# Mutations in a minibinder against a Bacillota VRR-NUC domain-containing protein

Target, a VRR-NUC domain-containing protein from Bacillota: MLEKDIEARLVRKVRELGGKAYKFESPGTLGVPDRLVCMPEGTAVFVELKAPGKTPRPNQLHRHQELRALGFPVFGCVDSLEAVDAFIGWLDLFCQINSAILSATLELYQDYQEMLDNAV

Starting binder: MKILKMKLKEDLKEDVIEILKKRYDKAEDKEEDLESSDDNDEDKIEDVKQLKKKLKKVIKKVKKGKITYSELYFDIQDIGELRLLPYQR

Predicted complex (target, then binder):
Amino acid sequence: MLEKDIEARLVRKVRELGGKAYKFESPGTLGVPDRLVCMPEGTAVFVELKAPGKTPRPNQLHRHQELRALGFPVFGCVDSLEAVDAFIGWLDLFCQINSAILSATLELYQDYQEMLDNAV
Amino acid sequence: MKILKMKLKEDLKEDVIEILKKRYDKAEDKEEDLESSDDNDEDKIEDVKQLKKKLKKVIKKVKKGKITYSELYFDIQDIGELRLLPYQR
């Protein structure tokens, strides 16, 4: 099992959910996660891929904590096909919750605007 | 309007609870599969137990009606932390 096999499953499964798993690079900043996962309706999640049996380096752990403090989810050690599938299950949940919140609040805003502004 | 500090609308609470319960039920099924498996992987079983515990806690908060939109966002994010612990040696 190679890291490229884990990566291929991640990229495919994210695409099947309607998102994109971009390679993420930040020249001049050590330890940024490997992938930025972007989902419909504006959800962004960072993923660190590892070959089986390998763990994040200290600088990667520091970056992961910084990103989490800013409010981004970070999956910091996706090191198996099963770990990819667990991530996808969580991502689906996260997107469903965020979509429900967005739909409810957008409908309220549009109804109020149409009542007041005549929308011309 | 600072929507992130608002409490959830009542009909949204019901939708959120339904979504979370479906995930909880899947976690219960996964736990049963792992416990009946020949390899009996205790680390994976503990991960699923912690997932169920976190899901139940969020469901309880939503039912109480005091959770805000931002609190829900971060509570769901916290559910993913079980997959993020590095293996230390």

All structures and effects described here were computed by structure prediction, and none was measured.

## Helix 3 and the target surface around Pro73 and Trp90

Trial 1 gave the binder tryptophan in place of Gln77 and valine in place of Leu84. Gln77 had hydrogen-bonded to the target's Gly71 backbone and touched Pro73, while Leu84 lay against target Phe75. Predicted binding was reduced, and the starting design remained the reference. Trp77 covered target Arg68 and Gly71 to Pro73 without the hydrogen bond, and Val84 lost Phe75. Either loss may have mattered.

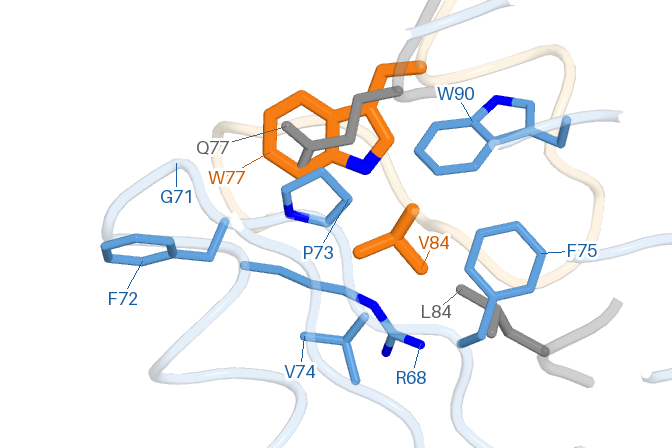
Tryptophan at 77 and valine at 84 near target Arg68, Gly71, Pro73 and Phe75, with old side chains gray, new ones orange and target residues blue. These views use one predicted model apiece and draw its polar contacts as dashes; a bond that most other predictions lack is treated as absent in the text.

Trial 2 combined alanine in place of Leu55, which grazed target Leu93, with methionine in place of Ile76. The isoleucine had rested on target Leu93, Phe94 and Ile97, its backbone hydrogen-bonded to Trp90. Predicted binding was sharply reduced, and both mutations were dropped. No reliable pose emerged, leaving open whether the binder's own packing or the interface had suffered.

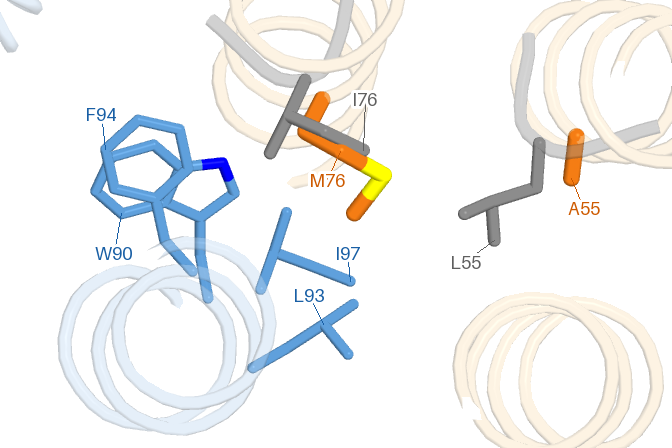
Methionine at 76 and alanine at 55, with target Trp90, Leu93, Phe94 and Ile97.

Trial 3 put valine in place of Ile76, at the same hydrophobic patch. This improved predicted binding and became the reference. Val76 kept the same partners, so its own contacts did not explain the gain. A slight reseating may have helped, since binder Leu20 now reached target Ile97 and binder Tyr87 reached target Cys77.

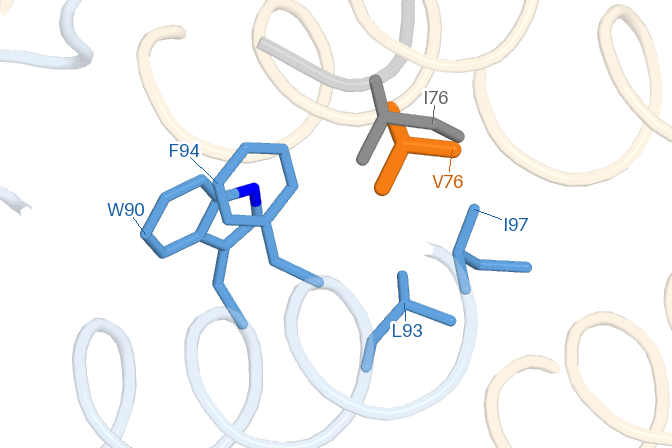
Valine at 76 beside target Trp90, Leu93, Phe94 and Ile97.

## Helix 1 and the preceding loop

In trial 4, the binder received lysine in place of Arg23, which leaned on target Leu93. Predicted binding was essentially unchanged, and arginine was retained. Lys23 kept that contact and hydrogen-bonded to the target's Gly89 backbone, while binder Glu81 lost a salt bridge to target Arg68. Either long, basic side chain apparently suited the site.

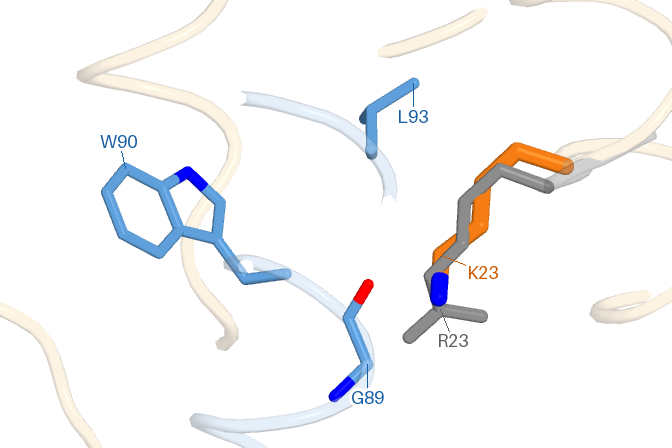
Lysine at 23 beside target Gly89, Trp90 and Leu93.

Trial 5 paired arginine in place of Lys9 with isoleucine in place of Tyr69. Lys9 had formed a salt bridge with target Glu107, and Tyr69 had covered target Ile101 and Ala104. The pair reduced predicted binding and was discarded. Arg9 preserved the salt bridge, whereas Ile69 no longer reached Ala104. Losing the ring was a plausible cause, though it was not tested alone.

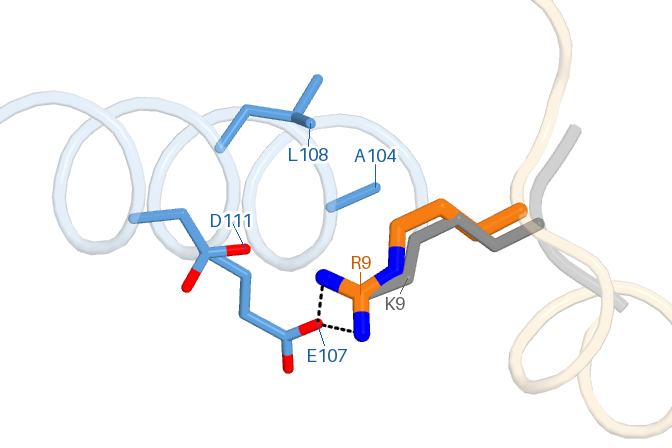
Arginine at 9 near target Ala104, Glu107, Leu108 and Asp111.

Trial 6 introduced arginine in place of Ile19, a binder residue nestled against target Gln96 and Ile97. A large reduction in predicted binding followed, and isoleucine stayed. Arg19 hydrogen-bonded to Gln96 but left Ile97, and binder Leu12 and Ile79 lost target Ala104 and Trp90, respectively. A long, charged side chain probably disturbed hydrophobic packing more than new polar contacts could offset.

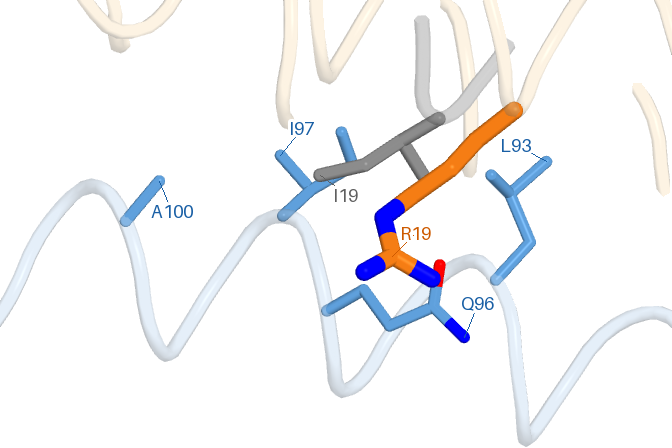
Arginine at 19 among target Leu93, Gln96, Ile97 and Ala100.

## Helix 3 and the target loop from Gly71 to Asp79

Trial 7 tested methionine in place of Gln77, the binder's contact with target Gly71 and Pro73, and lysine in place of Leu85, which had no consistent partner. Predicted binding was improved, and both mutations entered the reference. Met77 gave up the hydrogen bond but stayed on Pro73, while Lys85 formed a salt bridge with target Asp79. The gain could have come from nonpolar packing, charge pairing or both.

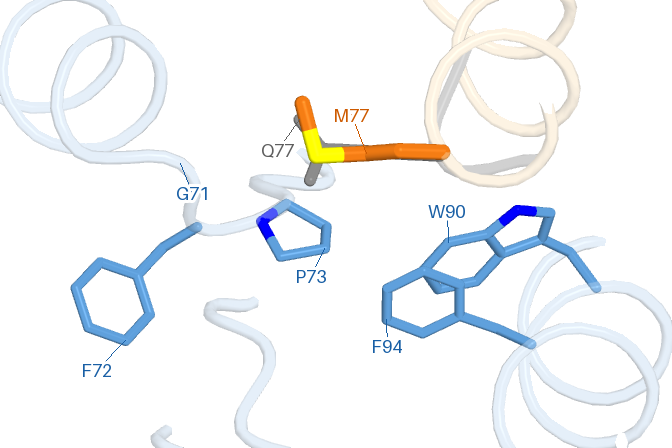
Methionine at 77 near target Gly71, Phe72, Pro73, Trp90 and Phe94.

Trial 8 used glycine in place of Arg23 and phenylalanine in place of Arg83. The former had touched target Leu93, the latter target Phe75 and Ala86. Together they reduced predicted binding, and neither was kept. The pose shifted: Phe83 met target Ala86 and Trp90, Gly23 made no lasting contact, and binder Ile19 and Leu20 moved from target Ile97 to Leu93. Glycine may have loosened helix 1, but the ring could also have displaced the binder.

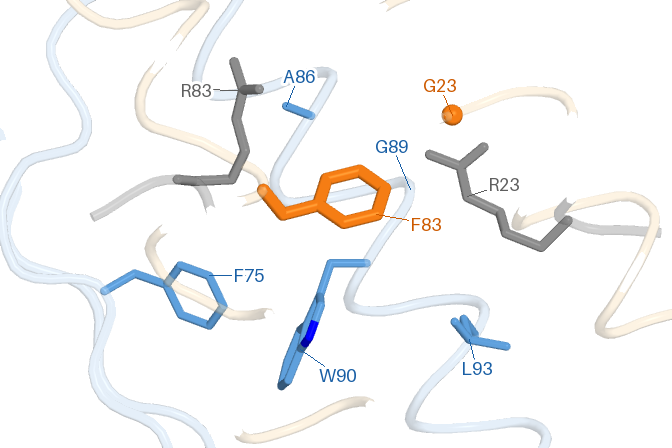
Phenylalanine at 83 and glycine at 23, with target Phe75, Ala86, Trp90 and Leu93.

Trial 9 examined valine in place of Leu84 alone, the leucine now lying against target Arg68. Predicted binding was reduced, so the reference stood. Val84 had no stable partner, and binder Lys85 lost its salt bridge to target Asp79. In this pose, valine was probably too short to reach the target.

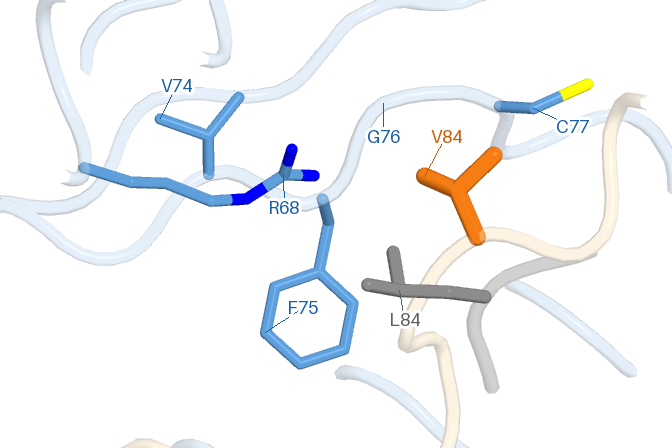
Valine at 84 near target Arg68, Phe75 and Cys77.

Trial 10 brought arginine in place of Tyr73 and methionine in place of Arg83. Tyr73 had hydrogen-bonded to the target's Gly71 backbone and touched Phe94 and Asn98; Arg83 had rested on target Phe75 and Ala86. With predicted binding improved, this became the reference. The pose shifted, with Arg73 keeping the Gly71 bond and Phe94 contact, and Met83 settling on target Gly89 and Trp90. An uncharged, flexible side chain may have suited that nonpolar surface, although the mutations were not separated.

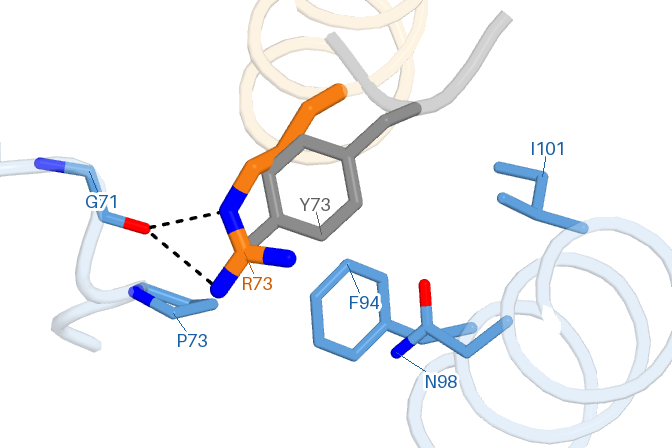
Arginine at 73 near target Gly71, Pro73, Phe94 and Asn98.

## The C-terminal loop and neighbouring interface

Trial 11 placed arginine in place of Gln88 and asparagine in place of Arg89. Gln88 had hydrogen-bonded to the target's Cys77 backbone, and Arg89 had lain against target Asp79, bonding through its own backbone. Predicted binding was reduced, and the pair was set aside. Arg88 touched Cys77 without a hydrogen bond, while Asn89 retained only the backbone bond. Both changes may have loosened the binder's tail.

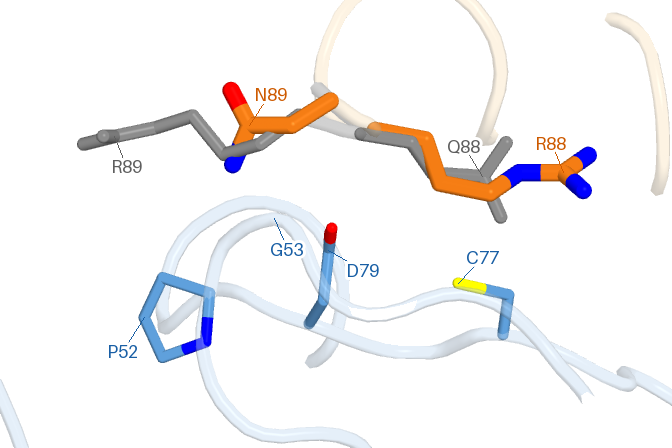
Arginine at 88 and asparagine at 89 near target Pro52, Gly53, Cys77 and Asp79.

In trial 12, the mutation was leucine in place of Met77, which by then spanned target Arg68, Gly71, Phe72 and Pro73. It reduced predicted binding, and methionine remained. Leu77 kept Pro73 but turned toward target Trp90 and Phe94, and the salt bridge between binder Glu81 and target Arg68 disappeared. The branched side chain seemed less able to lie along the target loop.

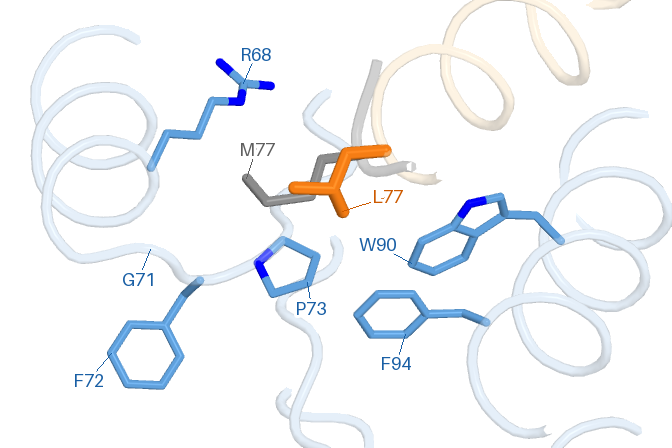
Leucine at 77 with target Arg68, Gly71, Phe72, Pro73, Trp90 and Phe94.

Trial 13 isolated arginine in place of Gln88, the binder residue bonded to the target's Cys77 backbone. The result was reduced predicted binding, and glutamine was retained. Arg88 only brushed target Cys77 and Asp79. The hydrogen bond was missing in both variants with this arginine, suggesting that it helped anchor the tail.

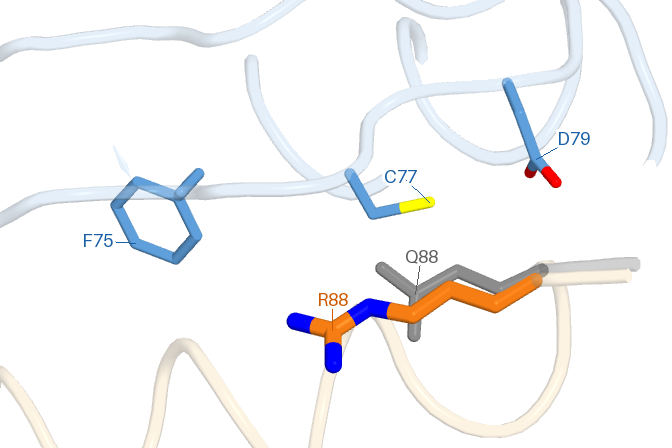
Arginine at 88 near target Phe75, Cys77 and Asp79.

Trial 14 combined leucine in place of Asp11, which sat near the like-charged target Glu107, with lysine in place of Tyr87. The tyrosine had covered target Glu82, Ala83 and Ala86, its backbone hydrogen-bonded to Ser80. Predicted binding was greatly reduced, and neither mutation was adopted. Leu11 lay against Glu107, but Lys87 held no consistent contact. Losing the aromatic anchor probably outweighed any relief of repulsion, though neither change was tested alone.

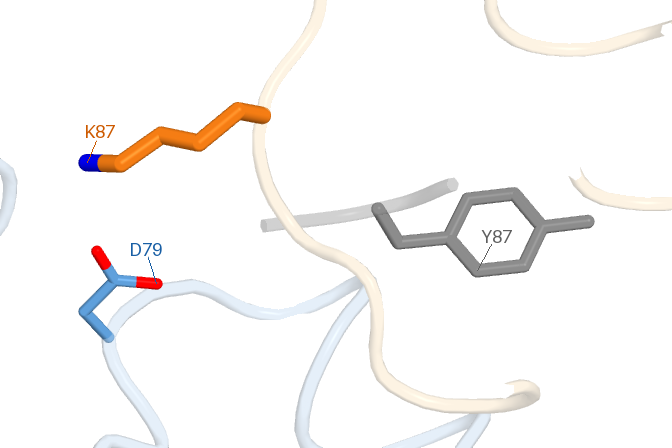
Lysine at 87 with target Asp79, the old binder superposed on the new pose.

## Helix 3 against the target's aromatic residues

Trial 15 gave the binder isoleucine in place of Val76 and valine in place of Leu84. Val76 had touched target Trp90, Phe94 and Ile97, while Leu84 now sat on target Phe75, Ala86 and Phe87. Predicted binding was about the same, leaving the reference intact. Both new residues kept those partners, with Ile76 adding target Leu93 and Val84 adding target Ala83. Hydrophobic coverage was apparently preserved.

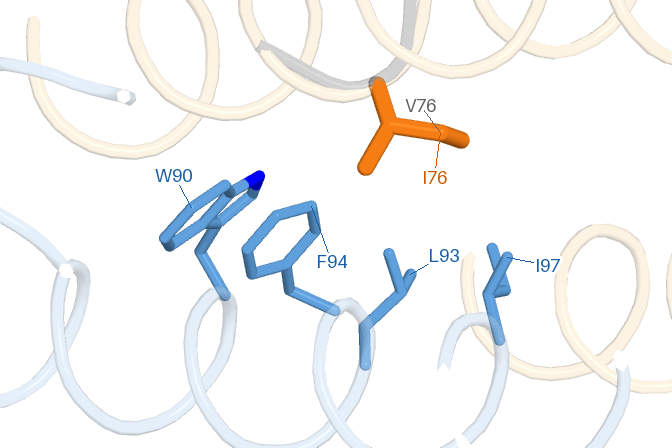
Isoleucine at 76 beside target Trp90, Leu93, Phe94 and Ile97.

Trial 16 tested only valine in place of Leu84, against the same Phe75, Ala86 and Phe87 patch on the target. Predicted binding was effectively unchanged, and leucine stayed. Val84 again held the patch and added Ala83. Unlike in trial 9, the shifted pose seemingly brought the target within valine's reach. Comparison with trial 15 also implied that isoleucine at 76 had become roughly neutral.

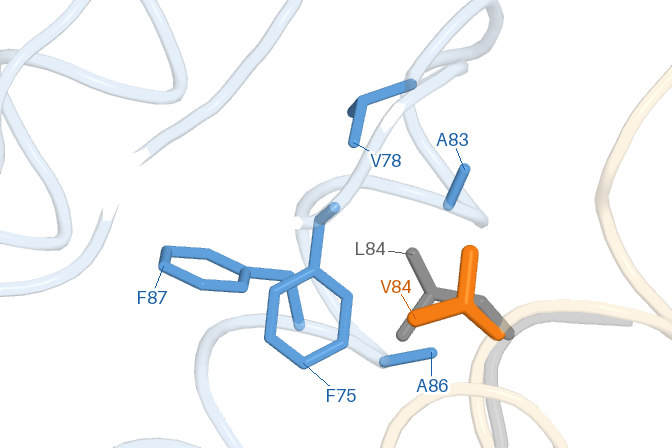
Valine at 84 among target Phe75, Val78, Ala83, Ala86 and Phe87.

## The interface as a whole

The best design came from trial 10 and differed from the start by Arg73, Val76, Met77, Met83 and Lys85. Its predicted binding was greatly improved over the starting binder, and its interface was modelled with confidence.

Final binder: MKILKMKLKEDLKEDVIEILKKRYDKAEDKEEDLESSDDNDEDKIEDVKQLKKKLKKVIKKVKKGKITYSELRFDVMDIGELMLKPYQR

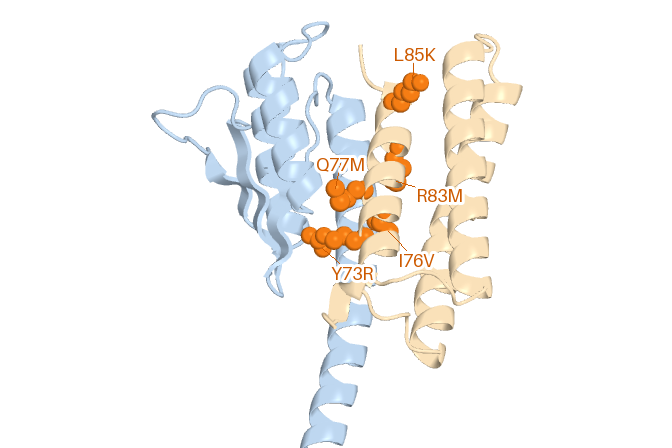
The final complex, with the target pale blue, the binder pale orange and side chains differing from the start shown as orange spheres.

The predictions favored nonpolar coverage of the target helix from Trp90 to Ala104. Binder Leu12, Ile19 and Tyr69 contributed, along with valine or, in the final pose, isoleucine at 76. Methionine was preferred to leucine at binder position 77, along target Arg68 and Gly71 to Pro73. Leucine at 84 suited both poses, whereas valine was tolerated only in the later one. Arg73 and Met83 were favored as a pair.

At the edges, the predictions favored keeping binder Gln88 for the target's Cys77 backbone, probably Tyr87 over target Glu82 to Ala86, and a long, basic residue at 23. Binder Lys9 and Glu81 paired with target Glu107 and Arg68, respectively, but the Lys85 salt bridge did not persist in the final model.

The clearest mutations to avoid were arginine at binder positions 19 and 88 and leucine at 77. Alanine at 55 with methionine at 76, and leucine at 11 with lysine at 87, were strongly disfavored as pairs. Overall, the predictions favored well-fitted hydrophobic side chains bordered by hydrogen bonds to the target's backbone.